Student: The target is an ankyrin repeat domain-containing protein from Alphaproteobacteria: MNPVTQKLTQHLGNLVMIRNNMAKVIARIVENEDFEALAALVDTNYDVEKVLANAVLSGKTEIVDSFVNAGWNIEVPLRKGDTLLEIASKIPGNAKMINHLAAKLSPTPL

The starting nanobody, numbered sequentially along its chain, is: QVQLQESGGGLVQAGGSLRLSCAASGNISSLNLVGWYRQAPGKEREFVAAILRDGSTNYADSVKGRFTISRDNAKNTVYLQMNSLKPEDTAVYYCASSSPRYWGQGTQVTVSS

A model of the two together, with the target as the first chain:
């Protein structure tokens, strides 16, 4: 059993404490066998918001994509009150991540 | 509820300048982020510049050094000063807030060579 799968097994009991919408996102990441996203979840004790904030701070667009593709609503503010776009916008020179997030927020203009 | 309305677009020769305005119907300083985005024909909308509640700013690499975003709280307006304009800057420019998202109607900027 690889280390990511073993860590996931250890933390299955923690899944019950995760809100329903986060649990669905985590379940989809497991279903997709997205081991890089799984490793990030284990490292934060399944704190999806911390994983996403860290990914934005470190420029890891692939981690953001993993969670958005798994159903995370990118428009919802994190517990500290900022959206991912707002967090990214506070980092000088972070245009690549800002563009990446803005593309995912592309509502039709009306 | 906050409504956003852009103005200041138009036709300008390459190398010229324009200033776009984003006027808010409510207290613009209460919005966590106001940003400018643009969409050229056949392209996806892209980020241009943002100003946050604390006054910090961020820019797309393609406009850094040429565009300046600012906020005038007394006038409830965010500005985008666009200098050294290039034909590649031709687009409809939108201002938008985050959480909740409000969008303006857009203003056309056309830069002729």
């Amino acid at each position: 059993m690889n280390p990511v799968t073993q860590k996931l097994t250890q933390h299955l009991g923690n899944l019950v404490m995760i809100r329903n919408n986060m649990a669905k996102v985590i379940a989809r990441i497991v279903e997709n066998e997205d081991f890089e996203a799984l490793a990030a979840l284990v490292d934060t004790n399944y704190d999806v918001e911390k994983v996403l904030a860290n990914a934005v701070l470190s420029g890891k667009t692939e981690i953001v994509d993993s969670f958005v593709n798994a159903g995370w609503n990118i428009e919802v503010p994190l517990r500290k009150g900022d959206t991912l776009l707002e967090i990214a916008s506070k980092i000088p020179g972070n245009a690549k991540m800002i563009n990446h997030l803005a593309a995912k927020l592309s509502p039709t203009p009306l | 509820q906050v409504q956003l309305q852009e103005s200041g677009g138009g036709l300008v020769q390459a190398g010229g300048s324009l200033r776009l305005s984003c006027a808010a119907s409510g207290n613009i300083s209460s919005l966590n982020l106001v940003g400018w985005y643009r969409q050229a024909p056949g392209k996806e909308r892209e980020f241009v510049a943002a100003i946050l509640r604390d006054g910090s700013t961020n820019y797309a690499d393609s406009v850094k050094g040429r565009f300046t975003i600012s906020r005038d709280n007394a006038k409830n307006t965010v500005y985008l000063q666009m200098n050294s304009l290039k034909p590649e800057d031709t687009a409809v420019y939108y201002c938008a807030s985050s959480s909740p998202r409000y969008w303006g109607q857009g203003t056309q900027v056309t830069v002729s060579s």

All structures and binding outcomes here are computed predictions, not measurements.

Does L33S+N58F affect binding?

Tutor: It seems to: predicted binding weakens. The binder's Leu33, in CDR1, rests against target Glu86, while its Asn58, in CDR2, hydrogen-bonds to the backbone of Ser89 and Ile91. Phenylalanine's ring cannot make those bonds, but the variant has no reliable pose, so the cause is uncertain.

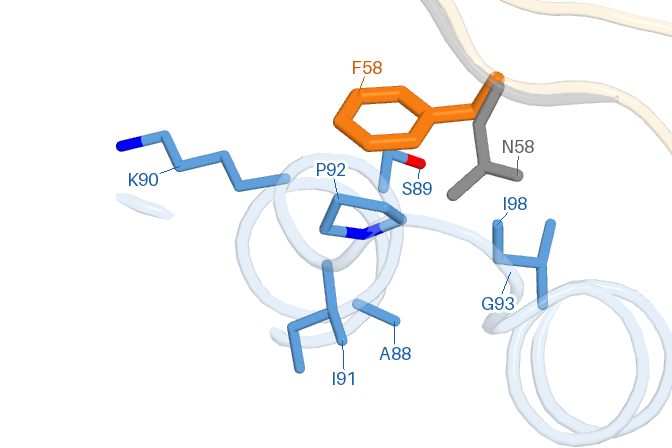
N58F overlaid on the earlier pose near target Ser89, Ile91 and Ile98, with the old side chain gray, the new one orange and target residues blue. Dashes in these pictures mark polar contacts in a single prediction; the text counts only contacts that most of the models share.

Student: Does L33Y+N58P weaken binding?

Tutor: Yes, in the prediction it does, and the binder's placement becomes unclear. Proline removes the amide that holds the target's backbone and also constrains CDR2, though the larger tyrosine could contribute too.

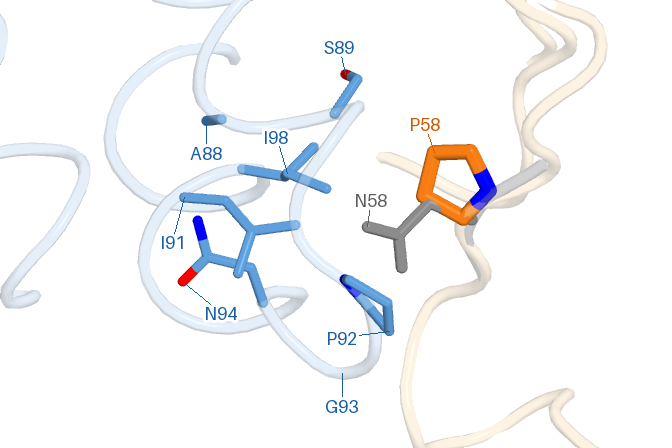
N58P superimposed on the earlier pose, beside target Ser89, Ile91 and Ile98.

Student: Does S99D strengthen or weaken the grip?

Tutor: It is expected to weaken it. The binder's Ser99, in CDR3, only brushes target Pro77, Thr83 and Glu86. No dependable pose emerges with aspartate, whose negative charge may be repelled by Glu86.

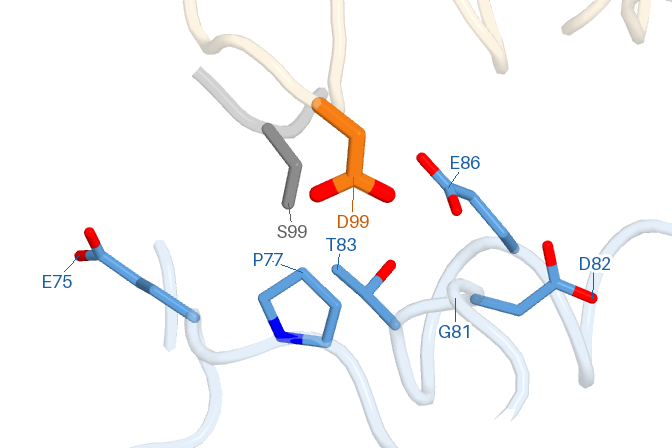
S99D placed on the earlier pose, near target Pro77, Thr83 and Glu86.

Student: Verdict on N32R+L33Q?

Tutor: Detrimental, as modelled. Both original CDR1 residues lie against target Glu86. Arginine might seem a natural partner for that acid, but glutamine simultaneously replaces a hydrophobic side chain. With the pose unresolved, neither can be singled out.

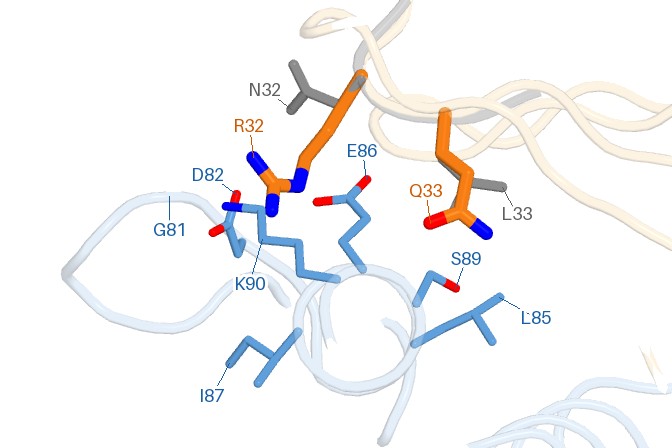
N32R and L33Q overlaid on the earlier pose, around target Asp82 and Glu86.

Student: Is N32S+S98Q a poorer binder than the best design so far?

Tutor: No, it is predicted to be about equivalent. In CDR3, Gln98 lies against target Thr83 and Glu86 but loses Ser98's hydrogen bond to Glu86. The binder's Ser32 and Ser99 now bond to that glutamate, which may compensate. The starting design stays.

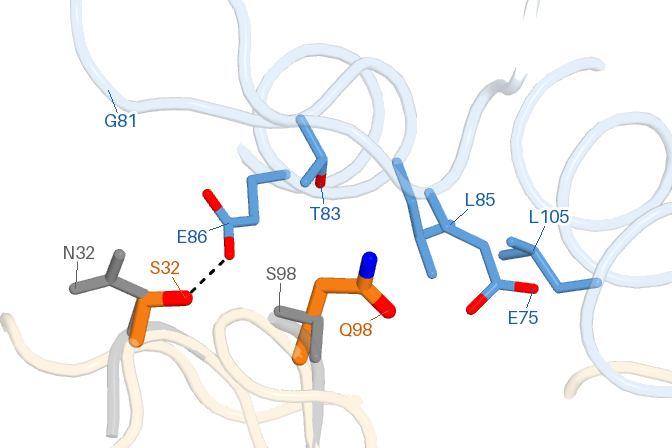
S98Q and N32S with target Thr83 and Glu86.

Student: Would N58L+S98E outcompete the best design so far?

Tutor: No, it is predicted to lose, and its position on the target is uncertain. Leucine resembles asparagine in size but lacks its hydrogen-bonding amide, while glutamate replaces a donor to target Glu86 with a like charge. Either could hurt.

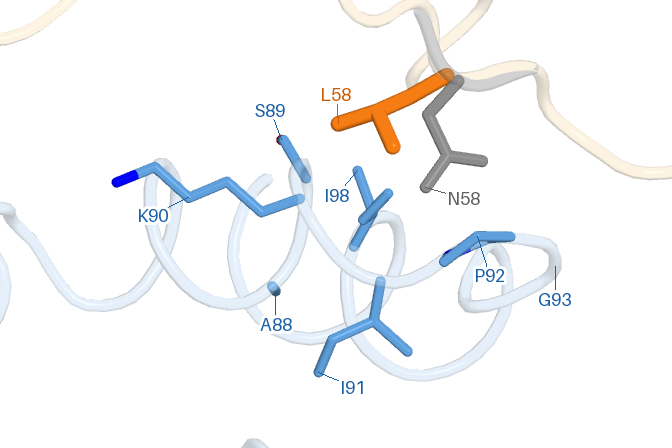
N58L set onto the earlier pose, near target Ser89, Ile91 and Ile98.

Student: Tell me whether N32Y+T57L affects binding.

Tutor: Apparently so: computed binding weakens. The binder's Asn32 sits against target Glu86, and Thr57, in CDR2, only grazes Ser89. Both replacements are bulkier, but without a trustworthy pose the contacts don't explain the loss.

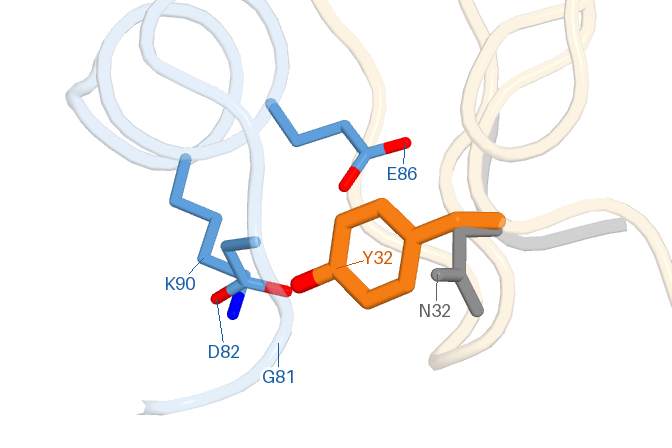
N32Y overlaid on the earlier pose, beside target Asp82 and Glu86.

Student: Does N32K+L52D weaken binding?

Tutor: No, it is predicted to strengthen it. Where Asn32 simply touched target Glu86, Lys32 forms salt bridges with Asp82 and Glu86 and hydrogen-bonds to Gly81's backbone. In CDR2, Asp52 gives up leucine's packing on Ser89 and Lys90, only skimming the latter.

The binder's Leu33 also reaches Ser89, and Asn58 adds backbone bonds to Gly93 and Asn94. A positive charge in an acidic patch is a plausible reason for the gain, though the substitutions aren't separated. Both carry forward.

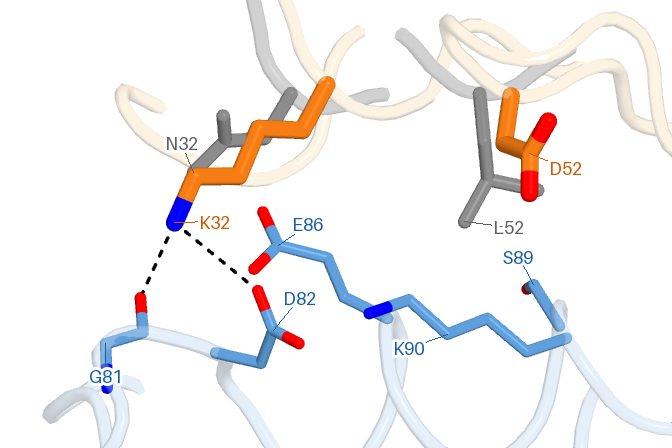
N32K and L52D with target Gly81, Asp82, Glu86, Ser89 and Lys90.

Student: Does S98M+S99G tighten or loosen the grip?

Tutor: It loosens it greatly in the model, leaving no convincing pose. In the best design so far, both serines hydrogen-bond to target Glu86. The pair removes their hydroxyls, and glycine may make CDR3 floppier.

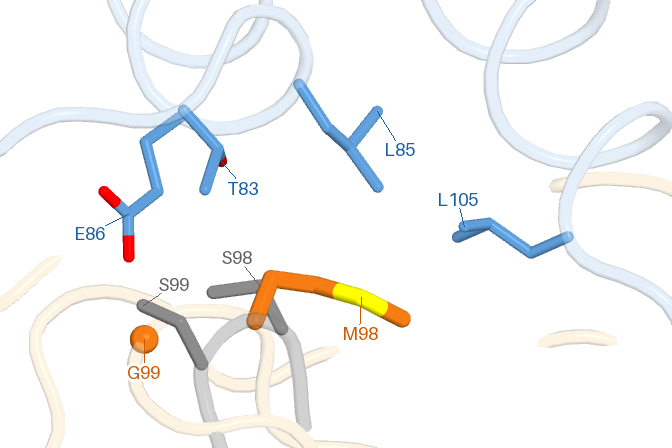
S98M and S99G near target Thr83, Leu85 and Glu86.

Student: Your verdict on S98E alone?

Tutor: Predicted to be detrimental. Glu98 fits against target Leu85 and Glu86, but serine's hydrogen bond is gone and negative charges now sit close together. That exchange probably explains the loss.

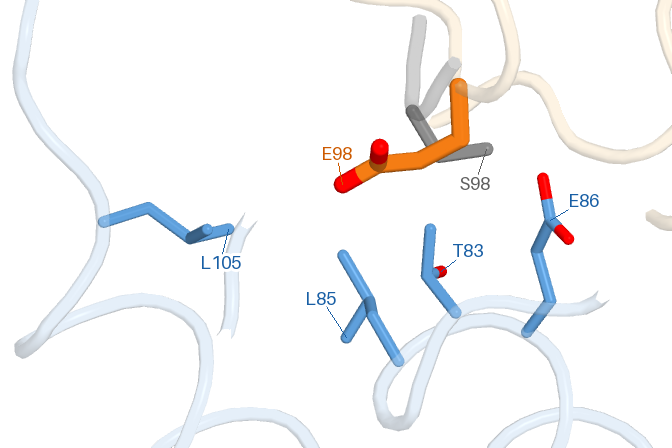
S98E beside target Leu85 and Glu86.

Student: Is L33N a poorer binder than the best design so far?

Tutor: Yes, it is computed to be poorer. The binder's Leu33 covers target Leu85, Glu86 and Ser89, whereas asparagine offers just a hydrogen bond to Ser89. Nonpolar coverage of this helix seems worth more than that bond.

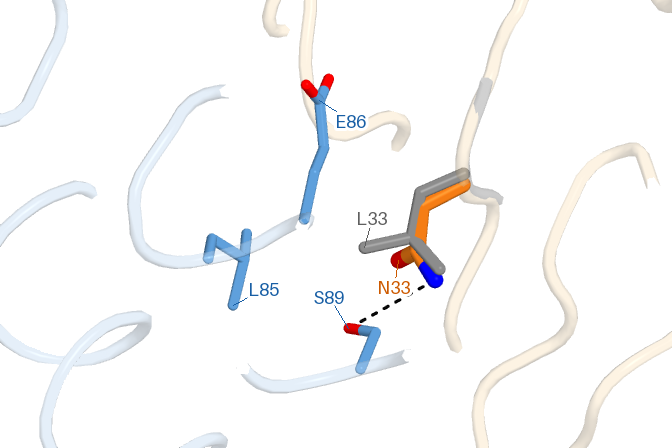
L33N with target Leu85, Glu86 and Ser89.

Student: Would S98R+S99A outcompete the best design so far?

Tutor: No, it is expected to lose by a wide margin, with no settled pose. Both serine hydroxyls that bond to target Glu86 disappear again. Arginine has a complementary charge but may be too long here; alanine's share is unknown.

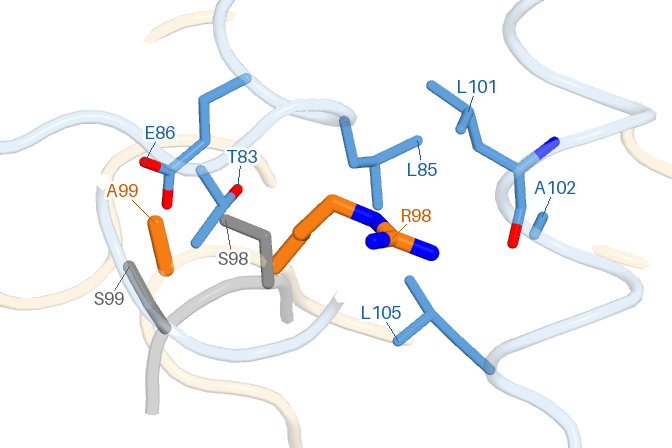
S98R and S99A superimposed on the earlier pose, near target Leu85 and Glu86.

Student: Does I28L+S56I affect binding?

Tutor: It seems to: modelled binding improves. Position 28, in CDR1, makes no lasting target contact with either residue. Nor did Ser56, in CDR2, but Ile56 lies against target Lys90, whose long hydrocarbon stem can suit a nonpolar neighbor. That may be the gain, although an indirect effect of Leu28 remains possible. Both are kept.

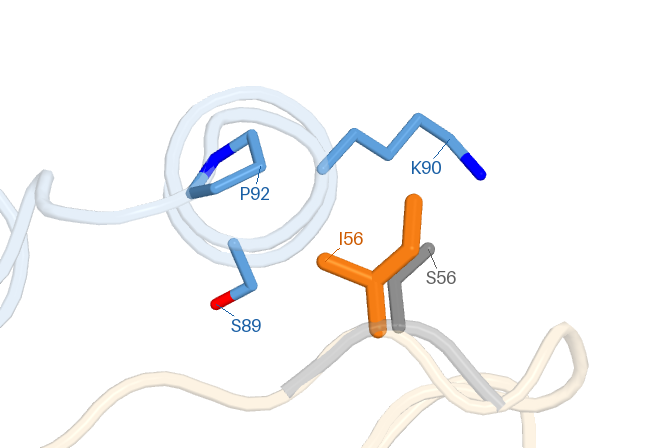
S56I near target Ser89, Lys90 and Pro92.

Student: Does K32H+R101Y weaken binding?

Tutor: Yes, according to the prediction. His32 hydrogen-bonds to target Asp82 and Glu86 but loses lysine's salt bridge and its bond to Gly81. In CDR3, Tyr101 touches Glu75, Thr83, Leu85 and Leu105 but gives up arginine's salt bridge with Glu75. Other contacts shift too, yet the extra packing apparently cannot replace the charge pairing.

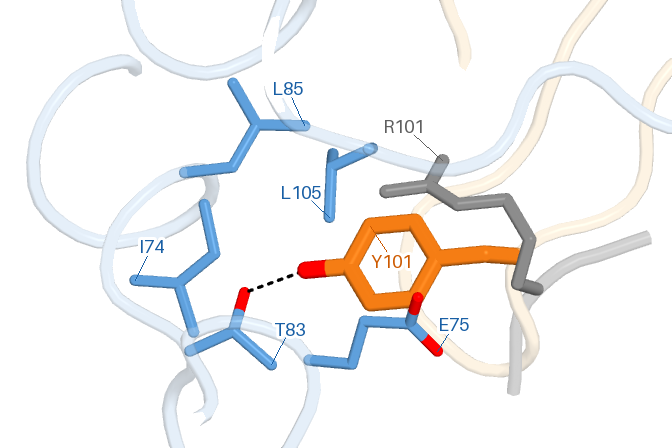
R101Y with target Glu75, Thr83, Leu85 and Leu105.

Student: Does I56W+N58Q strengthen or weaken the grip?

Tutor: It is predicted to weaken it sharply, and no pose is reliable. The binder's Asn58 bonds to the backbone of target Ser89, Ile91, Gly93 and Asn94. Glutamine keeps the amide but may overshoot, while tryptophan may crowd the spot where Ile56 meets Lys90.

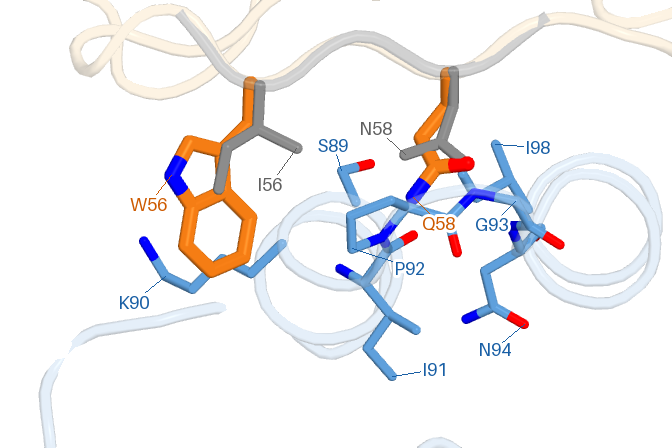
N58Q and I56W overlaid on the earlier pose, along target Ser89 to Asn94.

Student: Verdict on P100L?

Tutor: Beneficial, as computed. The binder's Pro100, in CDR3, had no consistent target contact, whereas leucine settles against Leu85, Ala102 and Leu105. Binder Ser99 loses its hydrogen bonds to Glu86, and framework Arg45 its bond to Ser106's backbone. Covering this hydrophobic patch appears to outweigh those losses, and Leu100 carries forward.

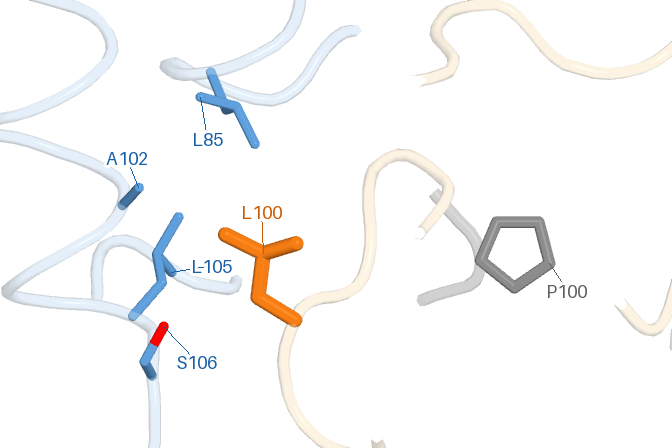
P100L near target Leu85, Ala102 and Leu105, with the old binder laid onto the new pose.

Student: Is K32F+N58D a poorer binder than the best design so far?

Tutor: Yes, far poorer in the prediction, with no credible placement. Phenylalanine cannot form Lys32's salt bridges with target Asp82 and Glu86. Aspartate keeps Asn58's shape but cannot donate hydrogen bonds to backbone carbonyls. Either change could be responsible.

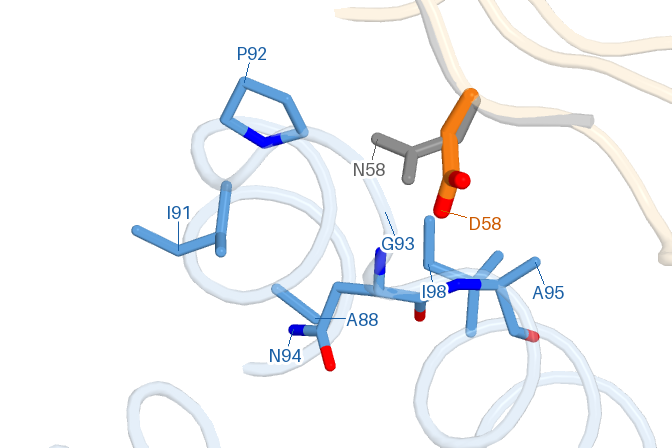
N58D placed on the earlier pose, beside target Ile91, Gly93, Asn94 and Ile98.

Student: Would L33Y alone outcompete the best design so far?

Tutor: Probably not; they are predicted to be evenly matched, so leucine stays. Tyrosine keeps contact with target Leu85 and Ser89 and trades Glu86 for Ile98, apparently preserving the nonpolar coverage. This hints that proline was the trouble in the L33Y+N58P step, though that used a different background.

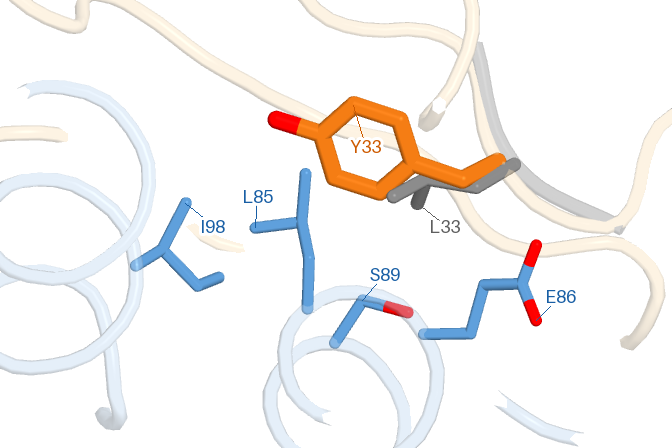
L33Y with target Leu85, Glu86, Ser89 and Ile98.

Student: Which design is best overall?

Tutor: The one combining I28L+N32K+L52D+S56I+P100L. It is predicted to bind far better than the start, with a confidently modelled interface: QVQLQESGGGLVQAGGSLRLSCAASGNLSSLKLVGWYRQAPGKEREFVAAIDRDGITNYADSVKGRFTISRDNAKNTVYLQMNSLKPEDTAVYYCASSSLRYWGQGTQVTVSS

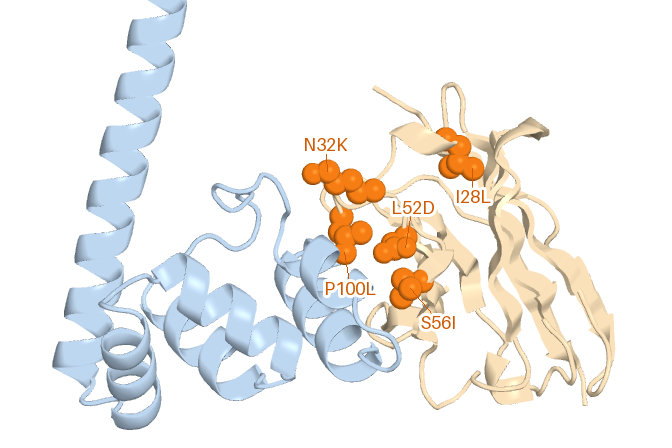
The final complex, with the target pale blue, the binder pale orange and side chains that differ from the start as orange spheres.

Student: What does this target want from a binder?

Tutor: The predictions favor positive or hydrogen-bonding partners for its acids: binder Lys32 for Asp82 and Glu86, Ser98 for Glu86, and Arg101 for Glu75.

They also favor hydrophobic coverage: leucine or tyrosine at binder position 33 over target Leu85 and Ser89, Leu100 against Leu85, Ala102 and Leu105, and probably Ile56 against Lys90 and Pro92. In the framework, Tyr37 meets target Ala102 and Phe47 meets Ala95, Ile98 and Asn99, though neither was varied.

Binder Asn58 looks worth keeping for its bonds to the target backbone from Ser89 to Asn94. Every variant replacing it fared worse, although each carried another substitution.

The predictions argue against acids at binder positions 98 or 99, a small polar residue at 33, and replacing both CDR3 serines together. Positive charge alone is no guarantee either, since the pairs containing Arg32 or Arg98 were both predicted to bind less well.